# Side-chain substitutions in a minibinder against a DUF2492 family protein

The target is a DUF2492 family protein from Candidatus Schmidhempelia bombi, and the sequence used here may be a single domain of it. The site centers on its N-terminal helix and the loop that follows, which the binder, a helical chain of 90 residues, meets along their length.

Target sequence: MSHELCLFLIFKYLTKRYKMTSIHGHEVIAMIQENHYQNDKELLEHMNQKFGEHAKFHTCSQSNLSAYELICFLQRRGKVVTTENNVLAINPQRICSH

Starting binder: SMRIINIIRESLEDVEKEVSGDQKEDFRRDARDMINTLKSLGSPVVESGVEFMIKNEDALVQSLKDDGESDDVVVMMRIFVSGLKKRLNQ

Predicted structure:
Amino acid sequence: MSHELCLFLIFKYLTKRYKMTSIHGHEVIAMIQENHYQNDKELLEHMNQKFGEHAKFHTCSQSNLSAYELICFLQRRGKVVTTENNVLAINPQRICSH
Amino acid sequence: SMRIINIIRESLEDVEKEVSGDQKEDFRRDARDMINTLKSLGSPVVESGVEFMIKNEDALVQSLKDDGESDDVVVMMRIFVSGLKKRLNQ
């Protein structure tokens, strides 16, 4: 085995049994309710700033989502819509109780 | 006495911060064991490994993906290498 690979192989062995923290989509819904985003890019940038670029997200039915995948999921399910003024908003009829 | 070992330890702490809360204590213990293993290999070997991971980060990430490792392992590697780069630039 090459000496230069030792650190990488030891790191790989260490990390393969661990999982990263996952953030519930309700926190992103709260961000949209508390802030004024003109588009999903602004929301994505704020999510990266608040939770970190490497954060993973989940919902009641989905796991291991990137920030972008979560935004797309919420839009596809109709929970997040774009208003006539090109502002992201929460659809009040689709908010989960928990 | 080992500056490179301290850089690695601190960069593993960056990874620990992102590990799931119920696994952080186990991760910390395993990271300590990793540090002890690295101490036994000696500074030249460890320094060579650090340089190699920094220079070849993208290729090593692709190797993890080709081996079927989880996205979490890939992200943890990105965090670790970022920590190494940051601390070597001080």

Every structure and binding outcome here comes from computation, with nothing measured.

The target helix presents a hydrophobic face made of Leu7, Phe8, Ile10, Phe11 and Leu14, with Lys12 and Lys16 alongside. The loop continues through the target's Arg17, Tyr18, Lys19, Met20 and Thr21. The starting binder covers the helix mostly with nonpolar side chains and forms hydrogen bonds along the loop. Each trial makes a substitution in the parent sequence, meaning the best design up to that point, and is compared with it.

## Trial 1: L12I

With L12I introduced, the predicted affinity of the binder for the target holds steady. Leu12, in the binder's first helix, rests against the target's Phe11, and isoleucine does the same. The two isomers offer similar nonpolar surface, so the position of the branch seems to matter little. The parent sequence keeps leucine.

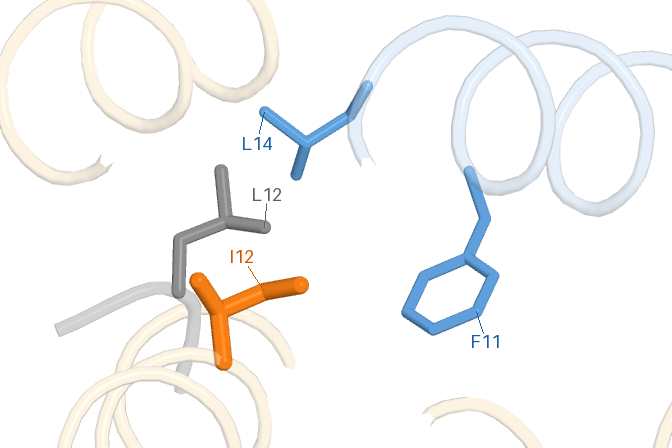
L12I beside the target's Phe11 and Leu14, with the old side chain in gray, the new one in orange and target residues in blue. These views use one predicted model apiece and draw its polar contacts as dashes; some don't hold up in repeat predictions, and the text doesn't count them.

## Trial 2: F52L

Honestly, the F52L mutant looks like a wash in the prediction. Phe52, in the binder's third helix, lies against the target's Glu4 and Leu5, and leucine reaches both. An aromatic ring is apparently unnecessary at this end of the target helix. Phe52 stays.

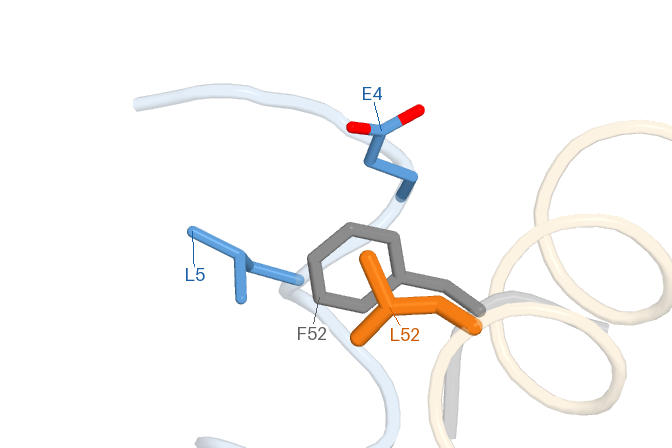
F52L with the target's Glu4 and Leu5.

## Trial 3: E18L

Swapped into the parent sequence, E18L does not alter predicted binding. Glu18, in the binder's first helix, touches the target's Met20 and makes backbone hydrogen bonds with its Thr21. Leucine preserves all of this, which suggests that the carboxylate contributes little and that a nonpolar replacement alone adds nothing. The substitution is not kept.

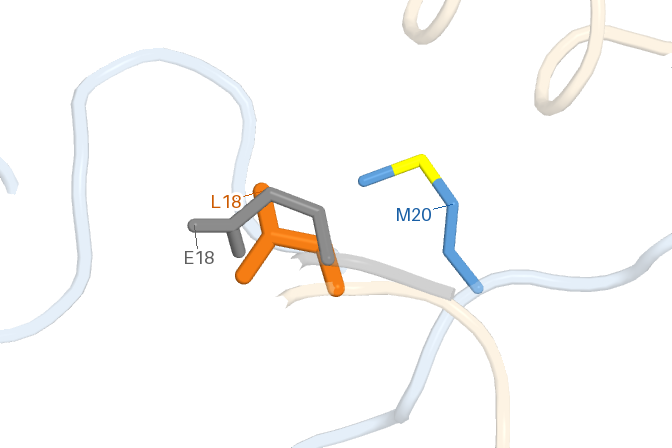
E18L next to the target's Met20.

## Trial 4: E18Y

Applied to the parent sequence, E18Y is predicted to favor binding. Tyrosine retains the contacts with the target's Met20 and Thr21, extends to its Ile23, Glu27 and Phe51, and forms a hydrogen bond with Glu27. The neighboring binder residue, Lys17, gains a salt bridge to that same glutamate. A long, rigid ring with a polar tip probably lets this position use surface that neither glutamate nor leucine engages. E18Y joins the parent sequence.

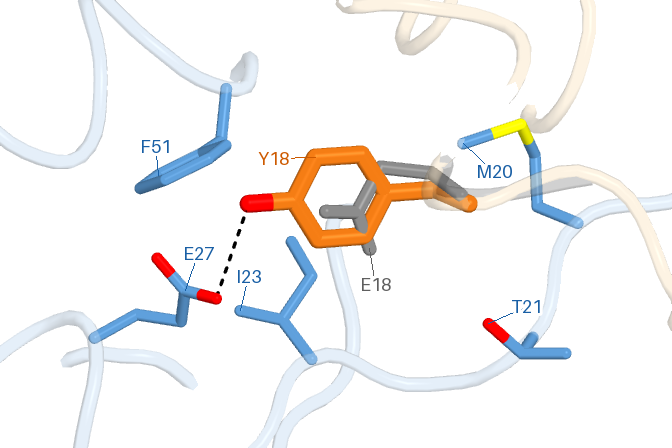
E18Y among the target's Met20, Thr21, Ile23, Glu27 and Phe51.

## Trial 5: L12V

With L12V introduced, computed affinity stays level. The shorter side chain loses leucine's contact with the target's Phe11 and only grazes its Leu14. The binder's Val15 now meets Phe11, which may make up for the loss. Leu12 remains in the parent sequence.

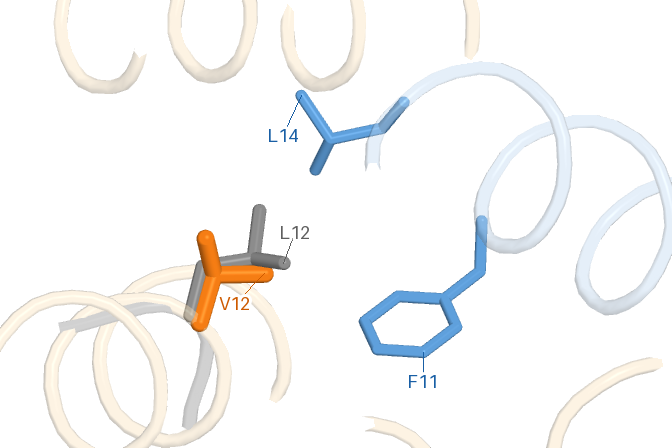
L12V near the target's Phe11 and Leu14.

## Trial 6: M77F

The M77F mutant looks no better or worse in the model. Met77, in the binder's fourth helix, sits against the target's Phe8 and Phe11, and phenylalanine contacts the same pair. A ring among rings is chemically reasonable, but flexible methionine seems to cover this patch equally well, and it stays.

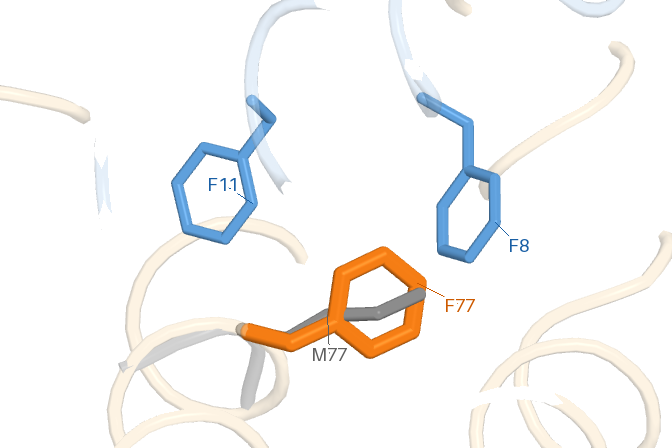
M77F with the target's Phe8 and Phe11.

## Trial 7: L12Y

Swapped into the parent sequence, L12Y boosts predicted binding. Tyrosine lies against the target's Phe11, as leucine does, and its broader face may suit that ring better than the aliphatic side chains tried here.

The more visible change is at the binder's Tyr18. It leaves the target's Ile23, settles against Gly52, and hydrogen bonds to the backbone of Glu53 and His54, while the salt bridge from binder Lys17 to target Glu27 disappears. The gain may therefore be partly indirect, coming from this new seating in a second target loop. L12Y is carried forward.

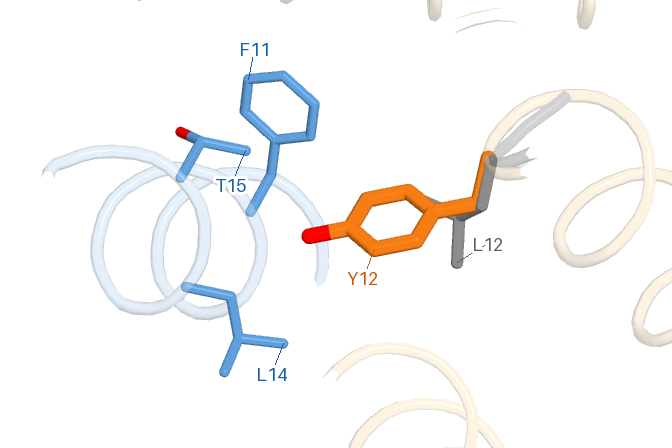
L12Y beside the target's Phe11, Leu14 and Thr15.

## Trial 8: Y18K

Applied to the parent sequence, Y18K strongly disfavors binding in the prediction. Lysine keeps the contacts with the target's Met20 and Thr21 and finds the backbone of Phe51, but it gives up all of tyrosine's contacts from Gly52 through Ala55. The whole binder shifts, and its Ile8 and Tyr12 come away from the target's Leu7 and Phe11. A flexible, charged chain seems unable to hold the placement that the tyrosine supports. Tyr18 stays.

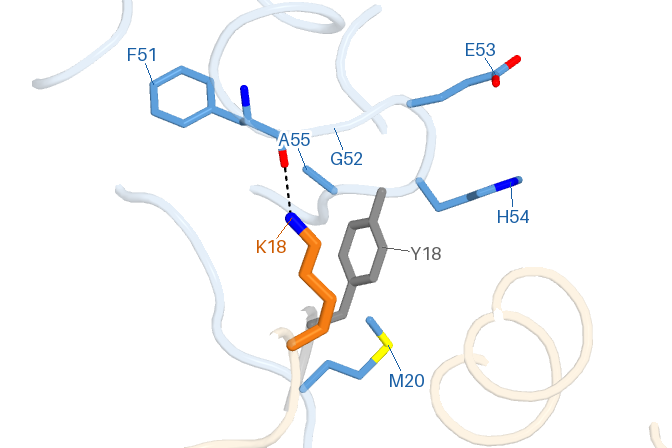
Y18K with the target's Met20 and the stretch from Phe51 to Ala55.

## Trial 9: L60Q

With L60Q introduced, modelled affinity is essentially unchanged. Leu60, in the binder's third helix, touches the target's Phe8, and glutamine maintains that contact, plausibly through its methylene groups. A salt bridge from binder Glu69 to target Lys16 drops out with no evident cost. The position tolerates a polar residue, but the parent sequence keeps leucine.

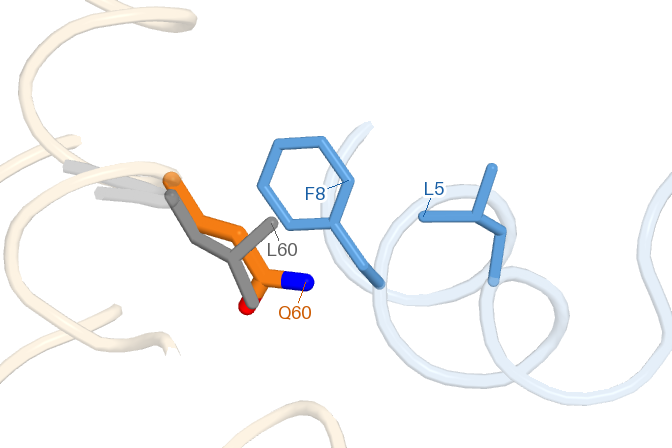
L60Q near the target's Leu5 and Phe8.

## Trial 10: L64V

Honestly, L64V looks like a computed tie. Leu64, further along the third helix, spans the target's Phe8 and Lys12, whereas valine reaches only Phe8. The binder's Glu69 also loses its packing against Lys12. Nonpolar contact with that lysine appears dispensable, and the substitution is not adopted.

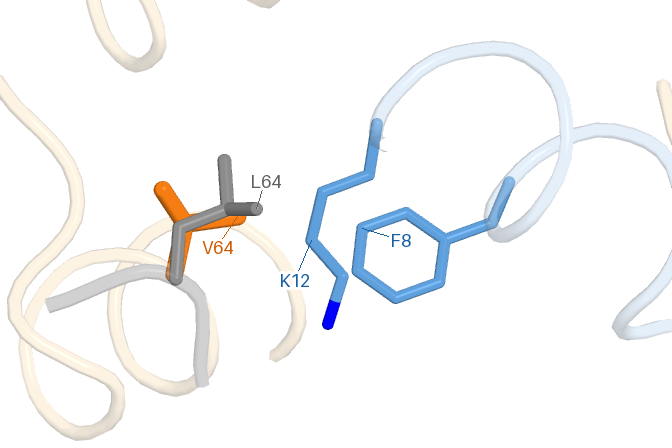
L64V with the target's Phe8 and Lys12.

## Trial 11: L64R

Swapped into the parent sequence, L64R impairs predicted binding. Arginine keeps leucine's contacts with the target's Phe8 and Lys12 and adds hydrogen bonds to the Lys12 backbone and to Thr15. However, it brings positive charge close to the target's Lys12 and Lys16, which neither leucine nor valine does.

Across the interface, the binder's Tyr18 leaves the target's Gly52, Glu53 and His54 and returns to Ile23 and Glu27. Charge repulsion, this rearrangement, or both could outweigh the new hydrogen bonds. Leu64 stays.

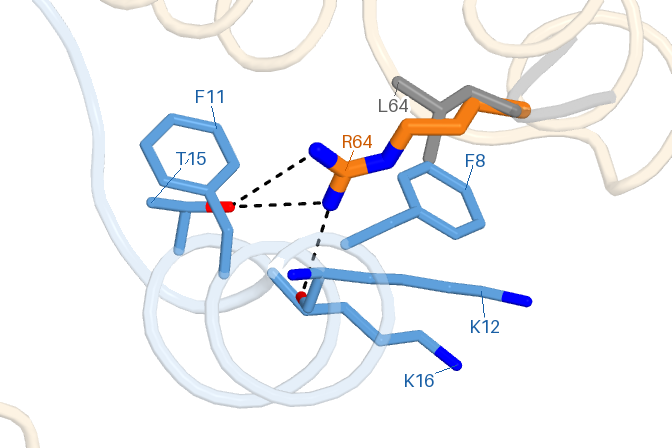
L64R among the target's Phe8, Phe11, Lys12, Thr15 and Lys16.

## Trial 12: Q23L

Applied to the parent sequence, Q23L is predicted to be binding-neutral. Gln23, in the binder's second helix, hydrogen bonds to the backbone of the target's Arg17 and Lys19 and leans on the target's own Tyr18. Leucine keeps only the ring contact. A new hydrogen bond from binder Ser20 to the backbone of target Met20 may compensate. Glutamine is retained.

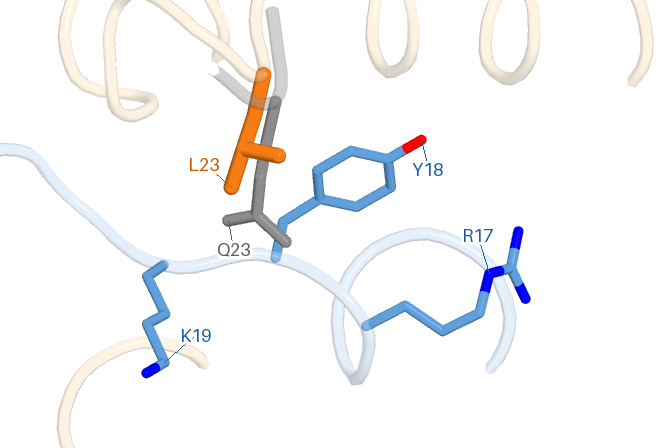
Q23L beside the target's Arg17, Tyr18 and Lys19.

## Trial 13: Y18F

With Y18F introduced, predicted affinity falls sharply. Phenylalanine still meets the target's Met20 and Thr21, but it cannot make tyrosine's hydrogen bonds to the backbone of Glu53 and His54, and the packing against Gly52, His54 and Ala55 goes too. The two side chains differ only by a hydroxyl, so that group probably secures the ring in this loop. Together with the lysine result, this suggests that the position needs both the ring and its polar tip. The binder keeps Tyr18.

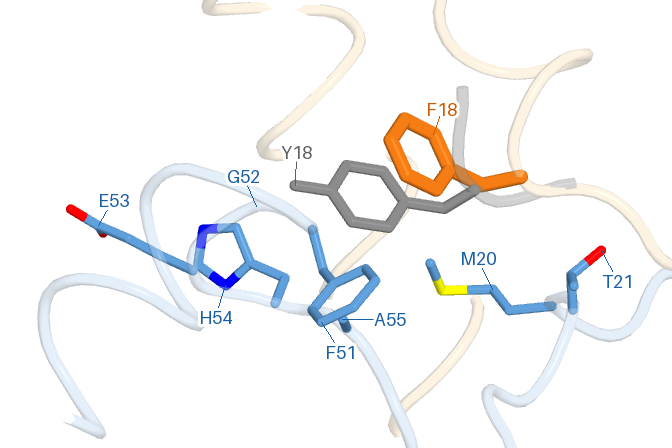
Y18F with the target's Met20, Thr21 and the stretch from Phe51 to Ala55.

## Trial 14: D67L

The D67L mutant looks like a step backward in the model. Asp67, in the binder's third helix, forms a salt bridge with the target's Lys12, while leucine has no charge to offer and makes only glancing contact. Losing the ion pair is the simplest explanation. As with L64R, though, the binder's Tyr18 also moves back to the target's Ile23 and Glu27, so the cost may not be purely local. Asp67 stays.

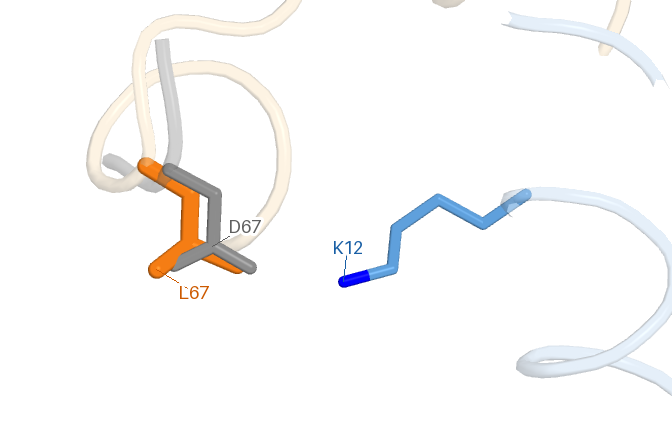
D67L next to the target's Lys12.

## Trial 15: F52I

Swapped into the parent sequence, F52I leaves computed binding where it is. Isoleucine keeps phenylalanine's contact with the target's Glu4 but loses Leu5. Since leucine is also neutral here, this edge of the interface seems indifferent to the exact shape of a nonpolar side chain. The parent sequence is unchanged.

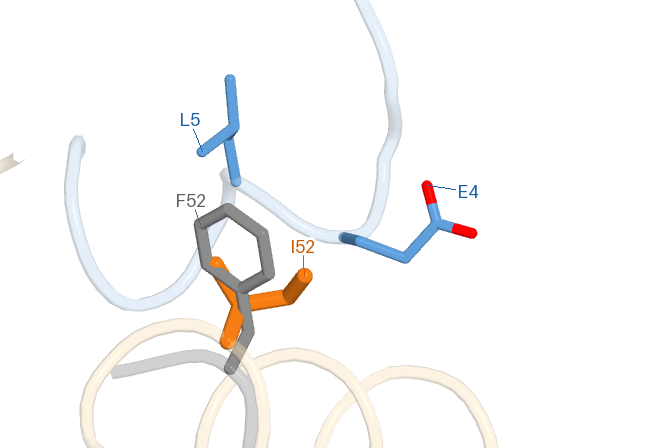
F52I with the target's Glu4 and Leu5.

## Trial 16: V75I

Applied to the parent sequence, V75I makes no appreciable difference to predicted binding. Val75, in the binder's fourth helix, touches the target's Met20, and isoleucine's extra carbon finds no further partner. A little more nonpolar bulk seems to buy nothing, and valine is kept.

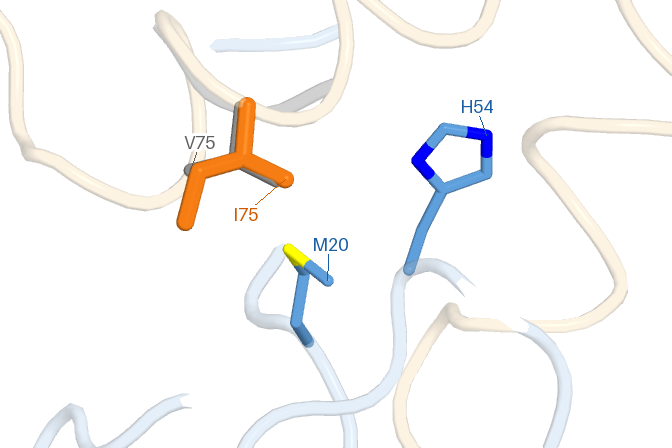
V75I near the target's Met20 and His54.

## Trial 17: L38R

With L38R introduced, expected affinity holds steady. Leu38, in the binder's second helix, rests on the target's Leu7, while arginine lies against Ile10 instead. The binder's Leu41 and Phe80 also lose their contacts with the target's Cys6 and Leu7, respectively. The contacts do not explain why these losses carry no penalty. The substitution is not carried forward.

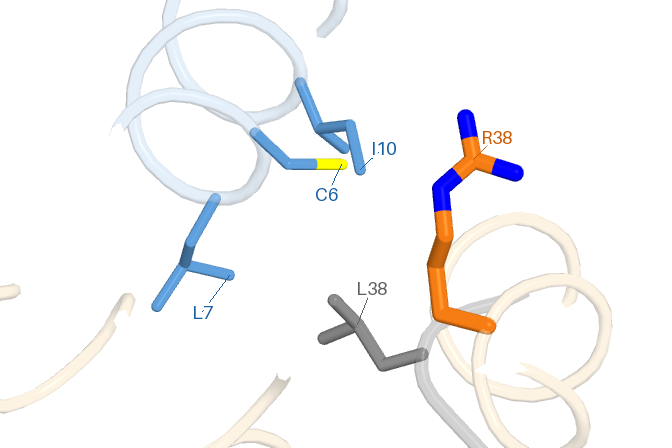
L38R with the target's Cys6, Leu7 and Ile10.

## Trial 18: V75N

Honestly, the V75N mutant looks like an improvement in the prediction. Asparagine keeps valine's contact with the target's Met20, adds one with Lys56, and hydrogen bonds to Asn64. Nearby, binder Asp71 gains packing against that Asn64 and binder Ile79 against Met20, although binder Asp72 loses a salt bridge with Lys56. The position borders polar target residues, and a small amide probably suits them better than valine or isoleucine can. V75N joins the parent sequence.

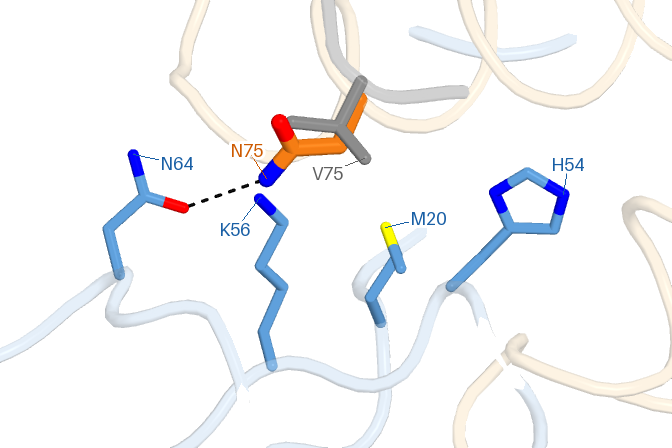
V75N among the target's Met20, His54, Lys56 and Asn64.

## The resulting design: L12Y + E18Y + V75N

The best design overall carries L12Y + E18Y + V75N. It is predicted to bind far better than the starting binder, and its interface is modelled with confidence.

Final binder: SMRIINIIRESYEDVEKYVSGDQKEDFRRDARDMINTLKSLGSPVVESGVEFMIKNEDALVQSLKDDGESDDVVNMMRIFVSGLKKRLNQ

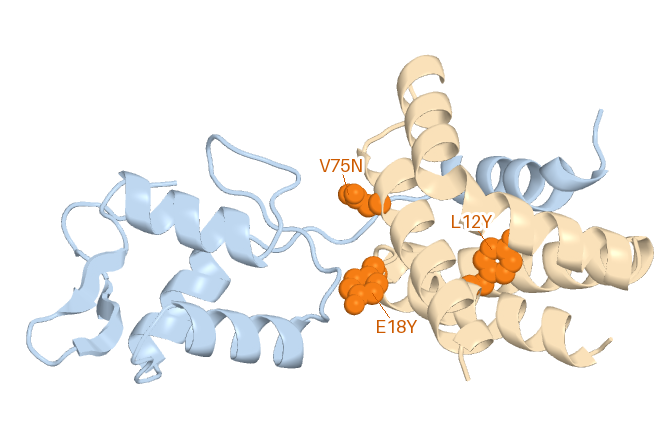
The whole final complex, with the target in pale blue, the binder in pale orange and the side chains that differ from the start as orange spheres.

## What this target wants from a binder

The predictions favor tyrosine at binder position 18 most clearly, with its backbone paired to the target's Thr21, its ring against Met20, Gly52, His54 and Ala55, and its hydroxyl within reach of the Glu53 and His54 backbone. They also favor tyrosine at position 12, over the target's Phe11, and asparagine at position 75, facing the target's Asn64 and Lys56. Near the target's Lys12, they favor aspartate at position 67 and an uncharged residue such as leucine or valine at position 64.

The hydrophobic face of the target helix stays covered by binder residues including Ile8, Phe27, Met34, Met53, Met76 and Phe80. These are untested, so their importance is inferred from contacts alone. Binder positions 23, 38, 52, 60 and 77 accept the substitutions tried without predicted gain or loss.

The changes to avoid, by these predictions, are phenylalanine or lysine at position 18, arginine at position 64, and leucine in place of the acid at position 67. Each comes with the loss of position 18's hydrogen bonds to the target's Glu53 and His54, so that arrangement is worth checking after any substitution, even a distant one.